# Reading a minibinder interface on an SMI1/KNR4 family protein

The surface this minibinder covers is mostly loop, rich in glycine and exposed backbone, with several acidic side chains and short stretches of strand and helix. It belongs to an SMI1/KNR4 family protein from Streptomycetaceae.

Target sequence: MTGGFEDRHGFPPGTNEVRPADDDDQVAARRLAQVAPASADLVTFYDSIGDVTWADVGNGYFLGPAVDVLQRLQEDGIVDAGTERKVHGLVIGSNGGGLAYVAGPNGAVYRTRTASLDEPELDKVADDLRQFLELLEHSLTRFIADGETGNL

Starting binder, 90 residues: PPRFRRRTREQYRRAKRILLERYPGLSDEGISAFIVYVAVRATLQRAGGDPADLRRYAERQGVGRRNFLRFRRLVRSAGEAVRLYDLLYA

The predicted pose of the binder on its target:
Amino acid sequence: MTGGFEDRHGFPPGTNEVRPADDDDQVAARRLAQVAPASADLVTFYDSIGDVTWADVGNGYFLGPAVDVLQRLQEDGIVDAGTERKVHGLVIGSNGGGLAYVAGPNGAVYRTRTASLDEPELDKVADDLRQFLELLEHSLTRFIADGETGNL
Amino acid sequence: PPRFRRRTREQYRRAKRILLERYPGLSDEGISAFIVYVAVRATLQRAGGDPADLRRYAERQGVGRRNFLRFRRLVRSAGEAVRLYDLLYA
């Protein structure tokens, strides 16, 4: 039994969508620009995109809305990570393996090596947000084609 | 459910060690998501929430379908999730 299905495939599909920004999302994006070291690209992203949820693509990929970034900033502060605390970033999402994506002020995107955000060790996964989104789309395309997503 | 709070690196390594001993089917790559799953399931149980909402809450916390189905099989009851949560967050 491949388990977890009620009948054969009794579990409904999860959310797999890019939700466009509504007015509340755009208010949050403006707030983020005012109070956080968010790159211009990140603010532009949240002006257009509410969130990204691909719950059924591999283990899952999740980019939360700007309000979640603000809430985490308010509760936990900036992620100070990397050798000699060189990356002061914002948590923008996670993969379904529990690793967080961190957007640096210069636009690069990193992934934590564990679930811990306590001065985490990071791997850079993209030079900027545009490249990161392209890598995510590529992971989706690869998953549709052959069921694998790669290492993102 | 509250967002997953930061753990120190040492707290994370301890939790990982405990969970891998208890659940030999877990991989290193799944352990972080498993911790999130346990927290969500335990929180839902303690709040008296509807078990049918578990998947939606887990998804919101970044647990995808593949891992949700796997973790549901590994944690046999909500009581087990509560005991694990207390062990990991105590």
């Amino acid at each position: 039994m491949t388990g977890g299905f009620e009948d054969r495939h009794g579990f409904p599909p999860g959310t797999n969508e890019v939700r466009p920004a509504d007015d509340d999302d755009q208010v949050a994006a403006r707030r983020l620009a005012q109070v956080a070291p968010a790159s211009a690209d990140l603010v532009t992203f949240y002006d257009s995109i509410g969130d990204v949820t691909w719950a059924d693509v591999g283990n899952g990929y999740f980019l939360g809305p700007a309000v979640d970034v603000l809430q985490r900033l308010q509760e936990d502060g900036i992620v100070d990570a990397g050798t000699e605390r060189k990356v002061h970033g914002l948590v923008i999402g996670s993969n379904g393996g529990g690793l967080a994506y961190v957007a640096g002020p210069n636009g690069a995107v990193y992934r934590t090596r564990t679930a811990s955000l306590d001065e985490p060790e990071l791997d850079k996964v993209a030079d900027d947000l545009r490249q990161f989104l392209e890598l995510l789309e590529h992971s989706l395309t690869r998953f549709i084609a052959d069921g694998e997503t790669g290492n993102l | 459910p509250p967002r997953f709070r930061r753990r120190t690196r040492e707290q994370y390594r301890r939790a990982k060690r405990i969970l891998l001993e208890r659940y030999p089917g877990l991989s290193d790559e799944g352990i972080s998501a498993f911790i999130v799953y346990v927290a969500v399931r335990a929180t839902l149980q303690r709040a008296g929430g509807d078990p049918a909402d578990l998947r939606r809450y887990a998804e919101r916390q970044g647990v995808g379908r593949r891992n949700f189905l796997r973790f549901r099989r590994l944690v046999r009851s909500a009581g087990e999730a509560v005991r694990l949560y207390d062990l990991l967050y105590a």

Every structure and binding outcome here comes from computation, not measurement. Each design adds substitutions to the baseline, the best binder so far, and they carry forward only if it comes out ahead.

## 1. Arg66→Glu

Binder Arg66, in helix 4, only grazes target Gly58, Asn59 and Phe143. What does reversing its charge do?

Result: The prediction is about level, and the baseline stays. Glu66 hydrogen-bonds to target Asn59 through its backbone, so side-chain charge seems to matter little here.

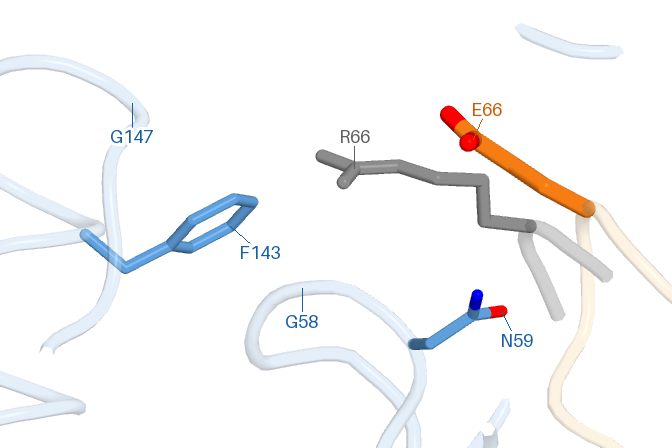
Arg66→Glu, with the old side chain gray, the new one orange, and target Gly58, Asn59, Phe143 and Gly147 blue. Dashes in these pictures mark polar contacts in a single prediction; a bond that most other predictions lack is treated as absent in the text.

## 2. Arg65→Thr

Next door, binder Arg65 forms a salt bridge with target Asp56. How does a short, neutral threonine compare?

Result: This design comes out far ahead in the prediction and becomes the baseline. Thr65 hydrogen-bonds to target Asp56 and pairs backbone to backbone with target Ala55. The smaller residue probably lets helix 4 settle closer while keeping a polar link to the aspartate.

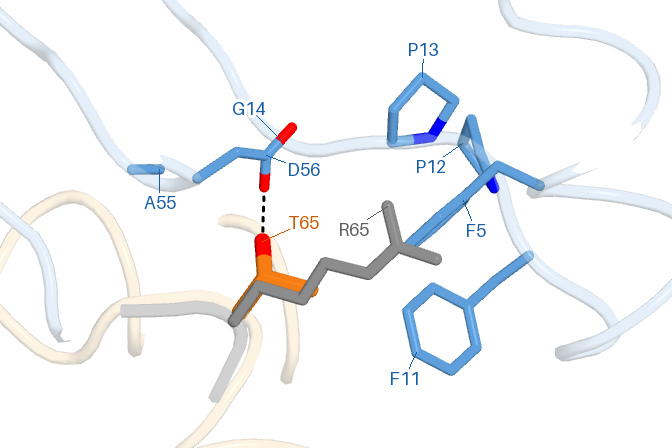
Arg65→Thr among target residues including Phe11, Gly14, Ala55 and Asp56.

## 3. Glu29→Ala

Binder Glu29, in helix 2, brushes target Gly97. What happens when it is trimmed to alanine?

Result: Little changes in the prediction, so Glu29 stays. Alanine makes the same faint contact, suggesting that the carboxylate adds little.

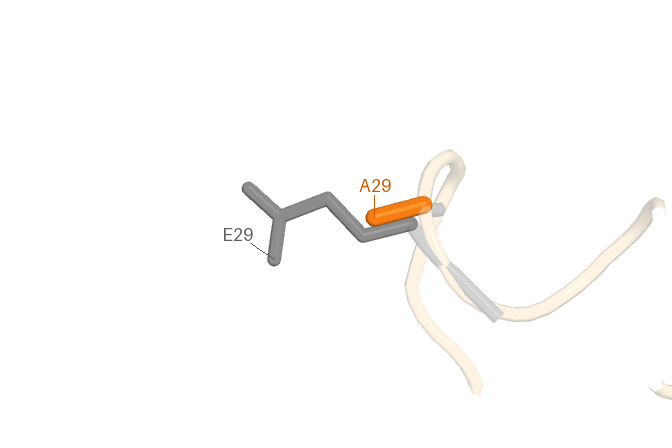
Glu29→Ala, with no target residue near enough to draw.

## 4. Arg55→Asp/Glu59→Ser

In helix 3, binder Arg55 hydrogen-bonds to the backbone of target Pro12. Binder Glu59 bonds to the backbone and side chain of target Thr15 and lies against Thr53 and Ala55. What if both are shortened?

Result: The pair falls far behind in the prediction and is dropped. Asp55 has no lasting target contact, and Ser59 merely skims target Phe62. Both appear too short to reach the old partners, though their effects cannot be separated.

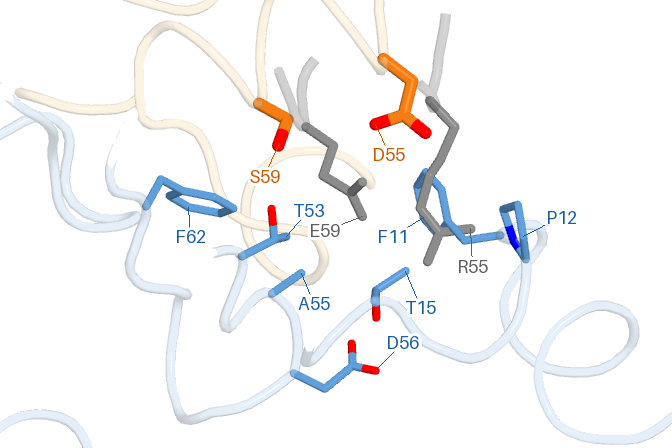
Arg55→Asp/Glu59→Ser near target Pro12, Thr15, Thr53, Ala55 and Phe62.

## 5. Ser32→Asn/Leu69→Tyr

Binder Ser32, in helix 2, rests on target Gly98 and Ala115 and hydrogen-bonds to the latter's backbone. Binder Leu69, in helix 4, meets target Phe11. How do larger side chains fare?

Result: The prediction puts this design far ahead, and both substitutions join the baseline. Asn32 bonds to the backbone of target Gly97 while still touching Ala115, and Tyr69 covers target Pro12 as well as Phe11. The amide's reach, the ring's broader surface, or both may be responsible.

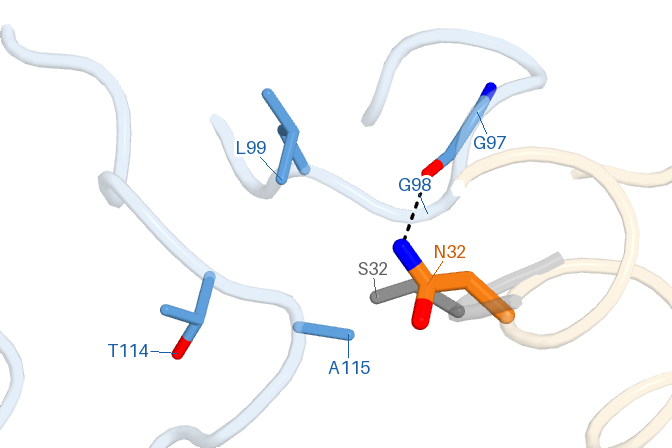
Ser32→Asn with target Gly97, Gly98, Leu99, Thr114 and Ala115.

## 6. Gln45→Tyr/Ala78→Asp

Binder Gln45, in helix 2, and Ala78, in helix 5, have no consistent contact with the target. Does changing them matter?

Result: The design comes out behind and is set aside. Neither new residue engages the target, but binder Asn32 loses its bond to target Gly97. The effect may be indirect, since local contacts do not explain it.

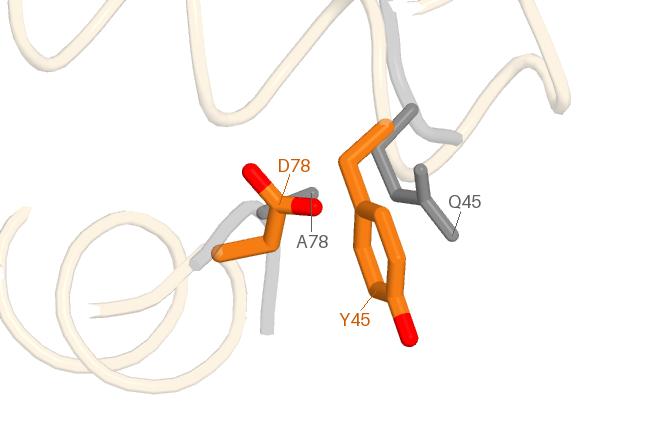
Gln45→Tyr/Ala78→Asp, with no target residue within drawing range.

## 7. Glu29→Phe/Glu59→Gln

Binder Glu29 now sits against target Gly97, while binder Glu59 holds target Thr15. What comes of replacing both acids with neutral residues?

Result: This pair lands far behind in the prediction, and the baseline stands. Phe29 still touches target Gly97 and Gln59 keeps the bonds to target Thr15, so the contacts offer no clear explanation. A charged acceptor may be better at 59, or the ring may be awkward at 29.

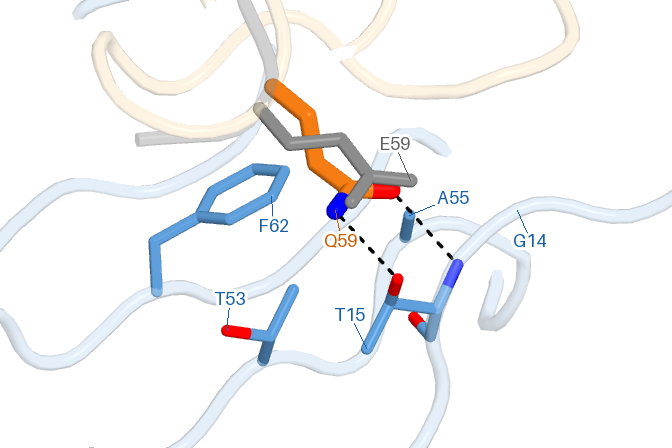
Glu59→Gln beside target Gly14, Thr15, Thr53, Ala55 and Phe62.

## 8. Arg3→Tyr

Arg3, in the binder's N-terminal loop, currently forms a salt bridge with target Glu75. How does an aromatic ring do there?

Result: Tyrosine comes out behind and is not kept. It finds no stable partner, and the binder also loses hydrogen bonds from Arg9 and Asn32 to target backbone. The salt bridge may help position the loop in this baseline.

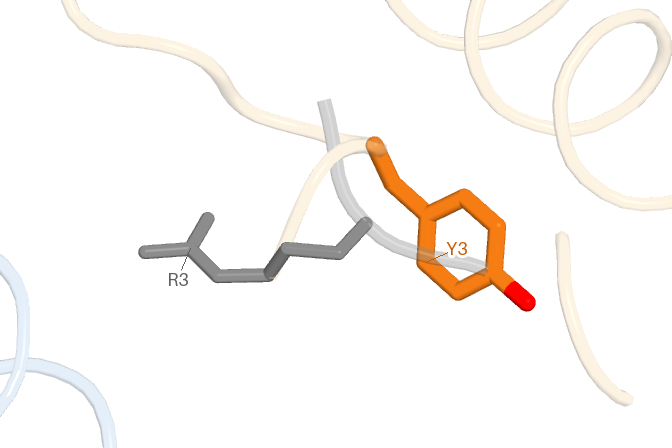
Arg3→Tyr, with the old binder overlaid on the new pose and no target residue close enough to show.

## 9. Arg7→Lys/Arg9→Trp

Binder Arg7, in the same loop, lightly touches target Asp118. Binder Arg9, in helix 1, lies against that aspartate and hydrogen-bonds to the backbone of target Asp118 and Glu119. What do lysine and tryptophan change?

Result: The prediction places the design behind, so both arginines stay. Lys7 remains peripheral, and Trp9 keeps only the bond from its own backbone to target Asp118. Losing Arg9's side-chain contacts could contribute, but neither substitution is tested alone.

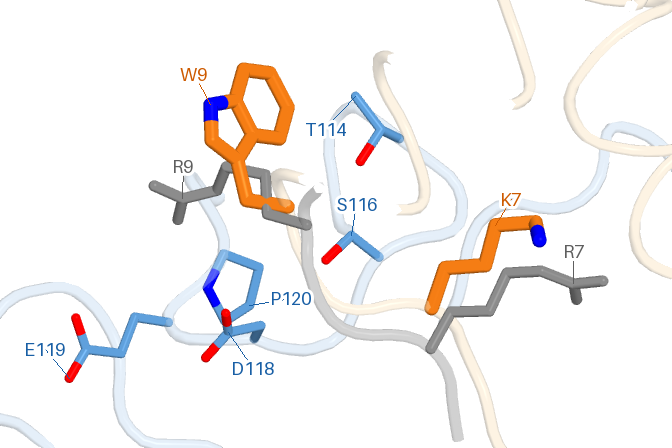
Arg7→Lys/Arg9→Trp with target Thr114, Ser116, Asp118, Glu119 and Pro120.

## 10. Thr8→Leu/Thr65→Leu

Binder loop residue Thr8 just reaches target Asp118. Binder Thr65 touches target Phe11 and hydrogen-bonds to Asp56 and the backbone of Gly14 and Ala55. What if both turn hydrophobic?

Result: The leucines come out behind and are discarded. Leu8 gains contact with target Ser116. Leu65 nestles against target Phe11, Pro13, Gly14 and Ala55 but makes none of threonine's hydrogen bonds. That loss is a plausible cause, although Leu8 may share the blame.

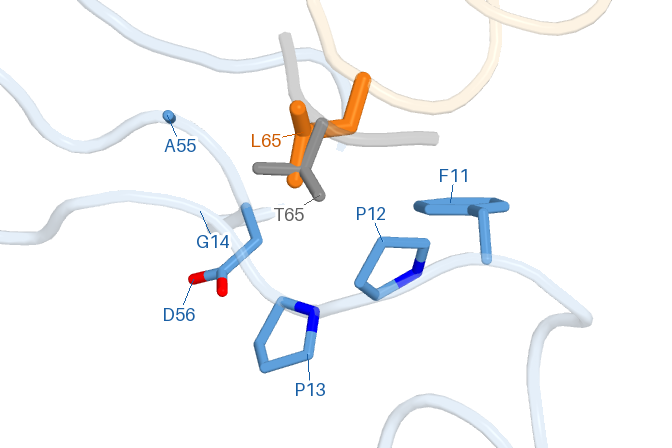
Thr65→Leu amid target Phe11, Pro12, Pro13, Gly14, Ala55 and Asp56.

## 11. Arg3→Lys

Binder Arg3 still pairs with target Glu75. How does a different positive side chain compare?

Result: Lysine trails in the prediction, leaving the baseline unchanged. It touches target Glu75 without forming the salt bridge, which suggests that arginine's reach and forked tip matter in this pose.

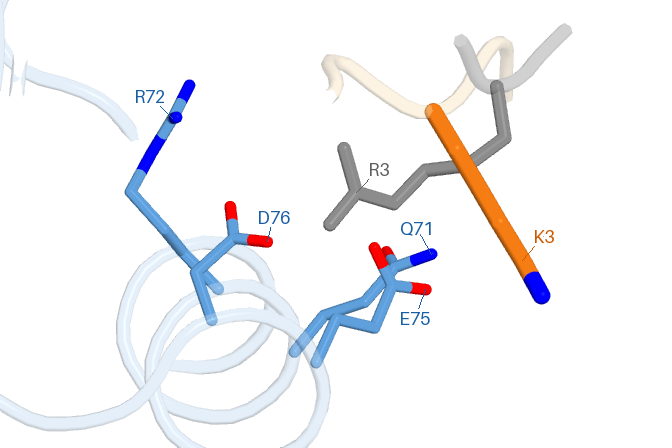
Arg3→Lys near target Gln71, Arg72, Glu75 and Asp76.

## 12. Arg7→Pro

Binder Arg7 makes only glancing contact with target Asp118. What does proline do to this loop?

Result: Proline comes out ahead and enters the baseline. It rests on target Ala115 and Ser116, and its backbone hydrogen-bonds to the serine. Binder Arg6 gains bonds to the backbone of target Gly98 and Ala115. Proline's rigidity probably favors a loop shape that fits here, even though binder Arg3 now lies near the like charge of target Arg72.

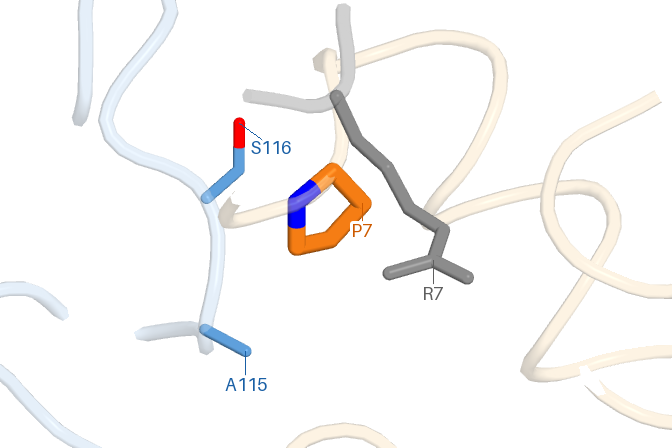
Arg7→Pro with target Ala115 and Ser116.

## 13. Val36→Thr/Arg55→His

Binder Val36, in helix 2, covers target Gly98, while binder Arg55 now only skims target Gly14 and Ala55. How do threonine and histidine compare?

Result: The design comes out behind and is not carried forward. Thr36 makes only faint contact, His55 has no regular partner, and binder Arg60 loses a salt bridge to target Asp68. A hydroxyl may suit the spot over the glycine less well than a methyl, though His55 could also contribute.

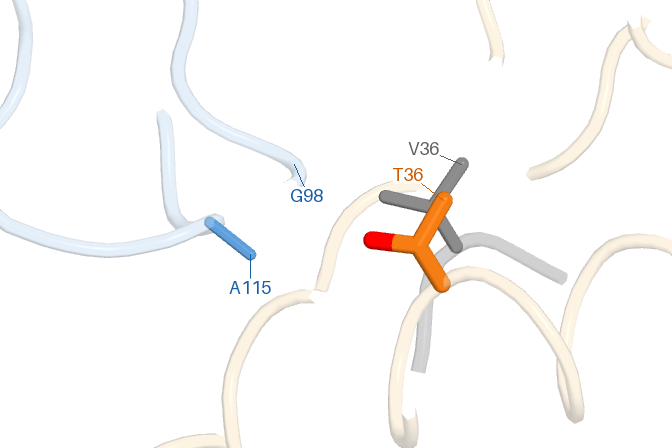
Val36→Thr beside target Gly98 and Ala115.

## 14. Arg3→Leu/Arg9→Leu

Binder Arg3 sits near target Arg72, and binder Arg9 hydrogen-bonds to target Ser116, Asp118 and Glu119. What happens with leucine at both positions?

Result: The prediction is roughly a tie, so the baseline holds. Leu3 lies against target Asp68, Gln71 and Arg72. Leu9 keeps its backbone bonds to target Ser116 and Asp118, and touches Glu119 without bonding to it. New packing and less repulsion may offset the lost bond.

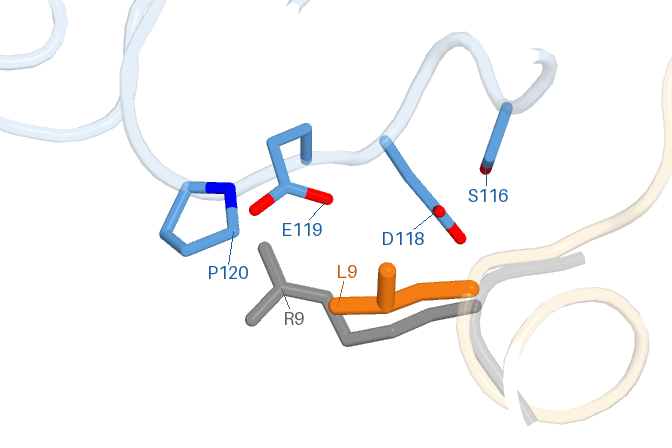
Arg9→Leu with target Ser116, Asp118, Glu119 and Pro120.

## 15. Glu29→Val

In this baseline, binder Glu29 hydrogen-bonds to target Asn59. What is the effect of a small, branched hydrophobe?

Result: Valine finishes about even and is not adopted. It gives up the bond and only brushes target Gly97, suggesting that the bond is worth little.

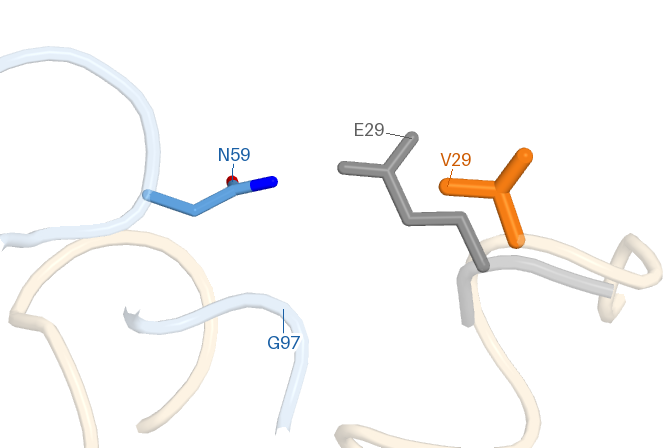
Glu29→Val near target Asn59 and Gly97.

## 16. Arg3→Phe/Asn32→Asp

Binder Arg3 remains close to target Arg72. Binder Asn32 now contacts target Leu99, Thr114 and Ala115, bonding to the alanine's backbone. What do a ring and an acid bring?

Result: The design draws level in the prediction, and neither substitution is kept. Phe3 lies along target Asp68, Gln71 and Arg72, while Asp32 reproduces asparagine's contacts. Shape may count for more than charge at 32, unless the two substitutions offset each other.

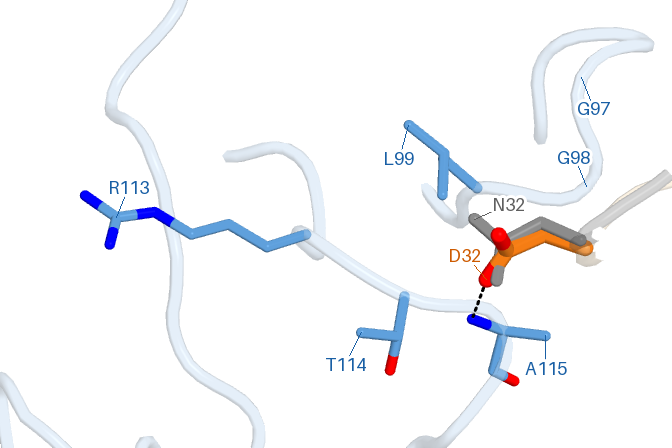
Asn32→Asp among target residues including Gly97, Leu99, Thr114 and Ala115.

## 17. Arg6→Gln/Thr8→Ser

Binder loop residue Arg6 bonds to the backbone of target Gly98 and Ala115, touches Leu117 and lies near Arg72. Binder Thr8 leans on target Asp118. How do smaller polar residues fare?

Result: Neither ahead nor behind, this design leaves the baseline in place. Gln6 still touches target Leu117 and now hydrogen-bonds to Arg72, and Ser8 keeps threonine's contact. Turning a repulsion into a bond may compensate for the lost bonds to target backbone.

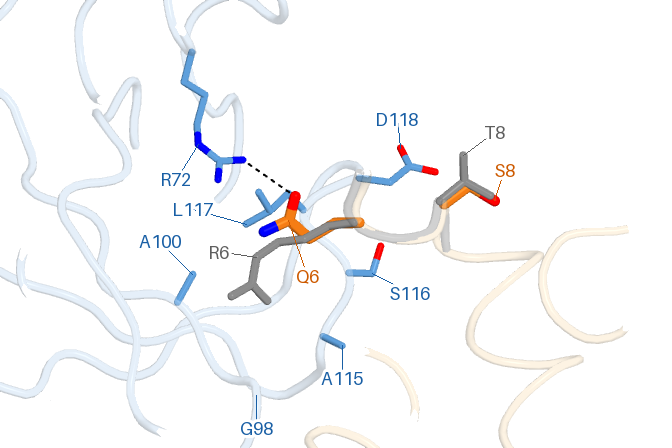
Arg6→Gln/Thr8→Ser near target Arg72, Gly98, Ala115, Leu117 and Asp118.

## 18. Arg41→Tyr/Gln45→Tyr

Binder Arg41 and Gln45, both in helix 2, make no sustained target contact. What does a pair of tyrosines do?

Result: The prediction hardly moves, and the baseline is retained. Neither ring engages the target. Tyr45 being tolerated here hints that Ala78→Asp was the liability in design 6, without proving it.

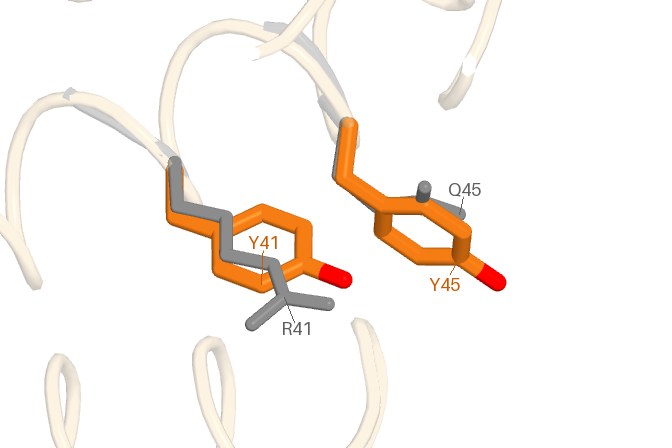
Arg41→Tyr/Gln45→Tyr, with no target residue close enough to appear.

## What this target wants from a binder

The best binder overall is design 12, carrying Arg7→Pro/Ser32→Asn/Arg65→Thr/Leu69→Tyr. It comes out far ahead of the start in the prediction, with a confidently modelled interface.

Final sequence: PPRFRRPTREQYRRAKRILLERYPGLSDEGINAFIVYVAVRATLQRAGGDPADLRRYAERQGVGTRNFYRFRRLVRSAGEAVRLYDLLYA

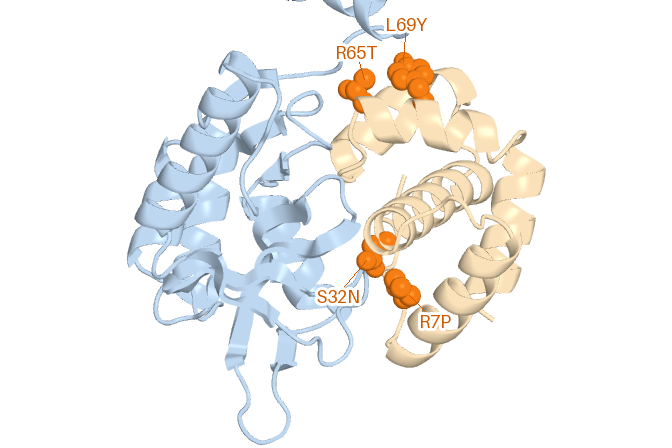
The final complex, with the target pale blue, the binder pale orange and side chains that differ from the start as orange spheres.

The predictions favor a binder that fits closely against the target's loops and hydrogen-bonds to their backbone. The clearest evidence, from single substitutions, supports a small, polar threonine at binder position 65, beside target Ala55 and Asp56, and a rigid proline at 7, against target Ala115 and Ser116.

Paired substitutions give less certain support to an asparagine-sized residue at 32, tyrosine at 69 over target Phe11 and Pro12, glutamate at 59 reaching target Thr15, and nonpolar valine at 36 over target Gly98. Binder position 29 accepts alanine or valine. Position 3 prefers arginine while it pairs with target Glu75, but appears more permissive once Pro7 is present.

The predictions disfavor arginine at binder position 65, along with the combinations that put leucine there, replace Glu59, make 36 polar or place tryptophan at 9. Positions away from the interface also deserve care, since changing them can still set a design behind.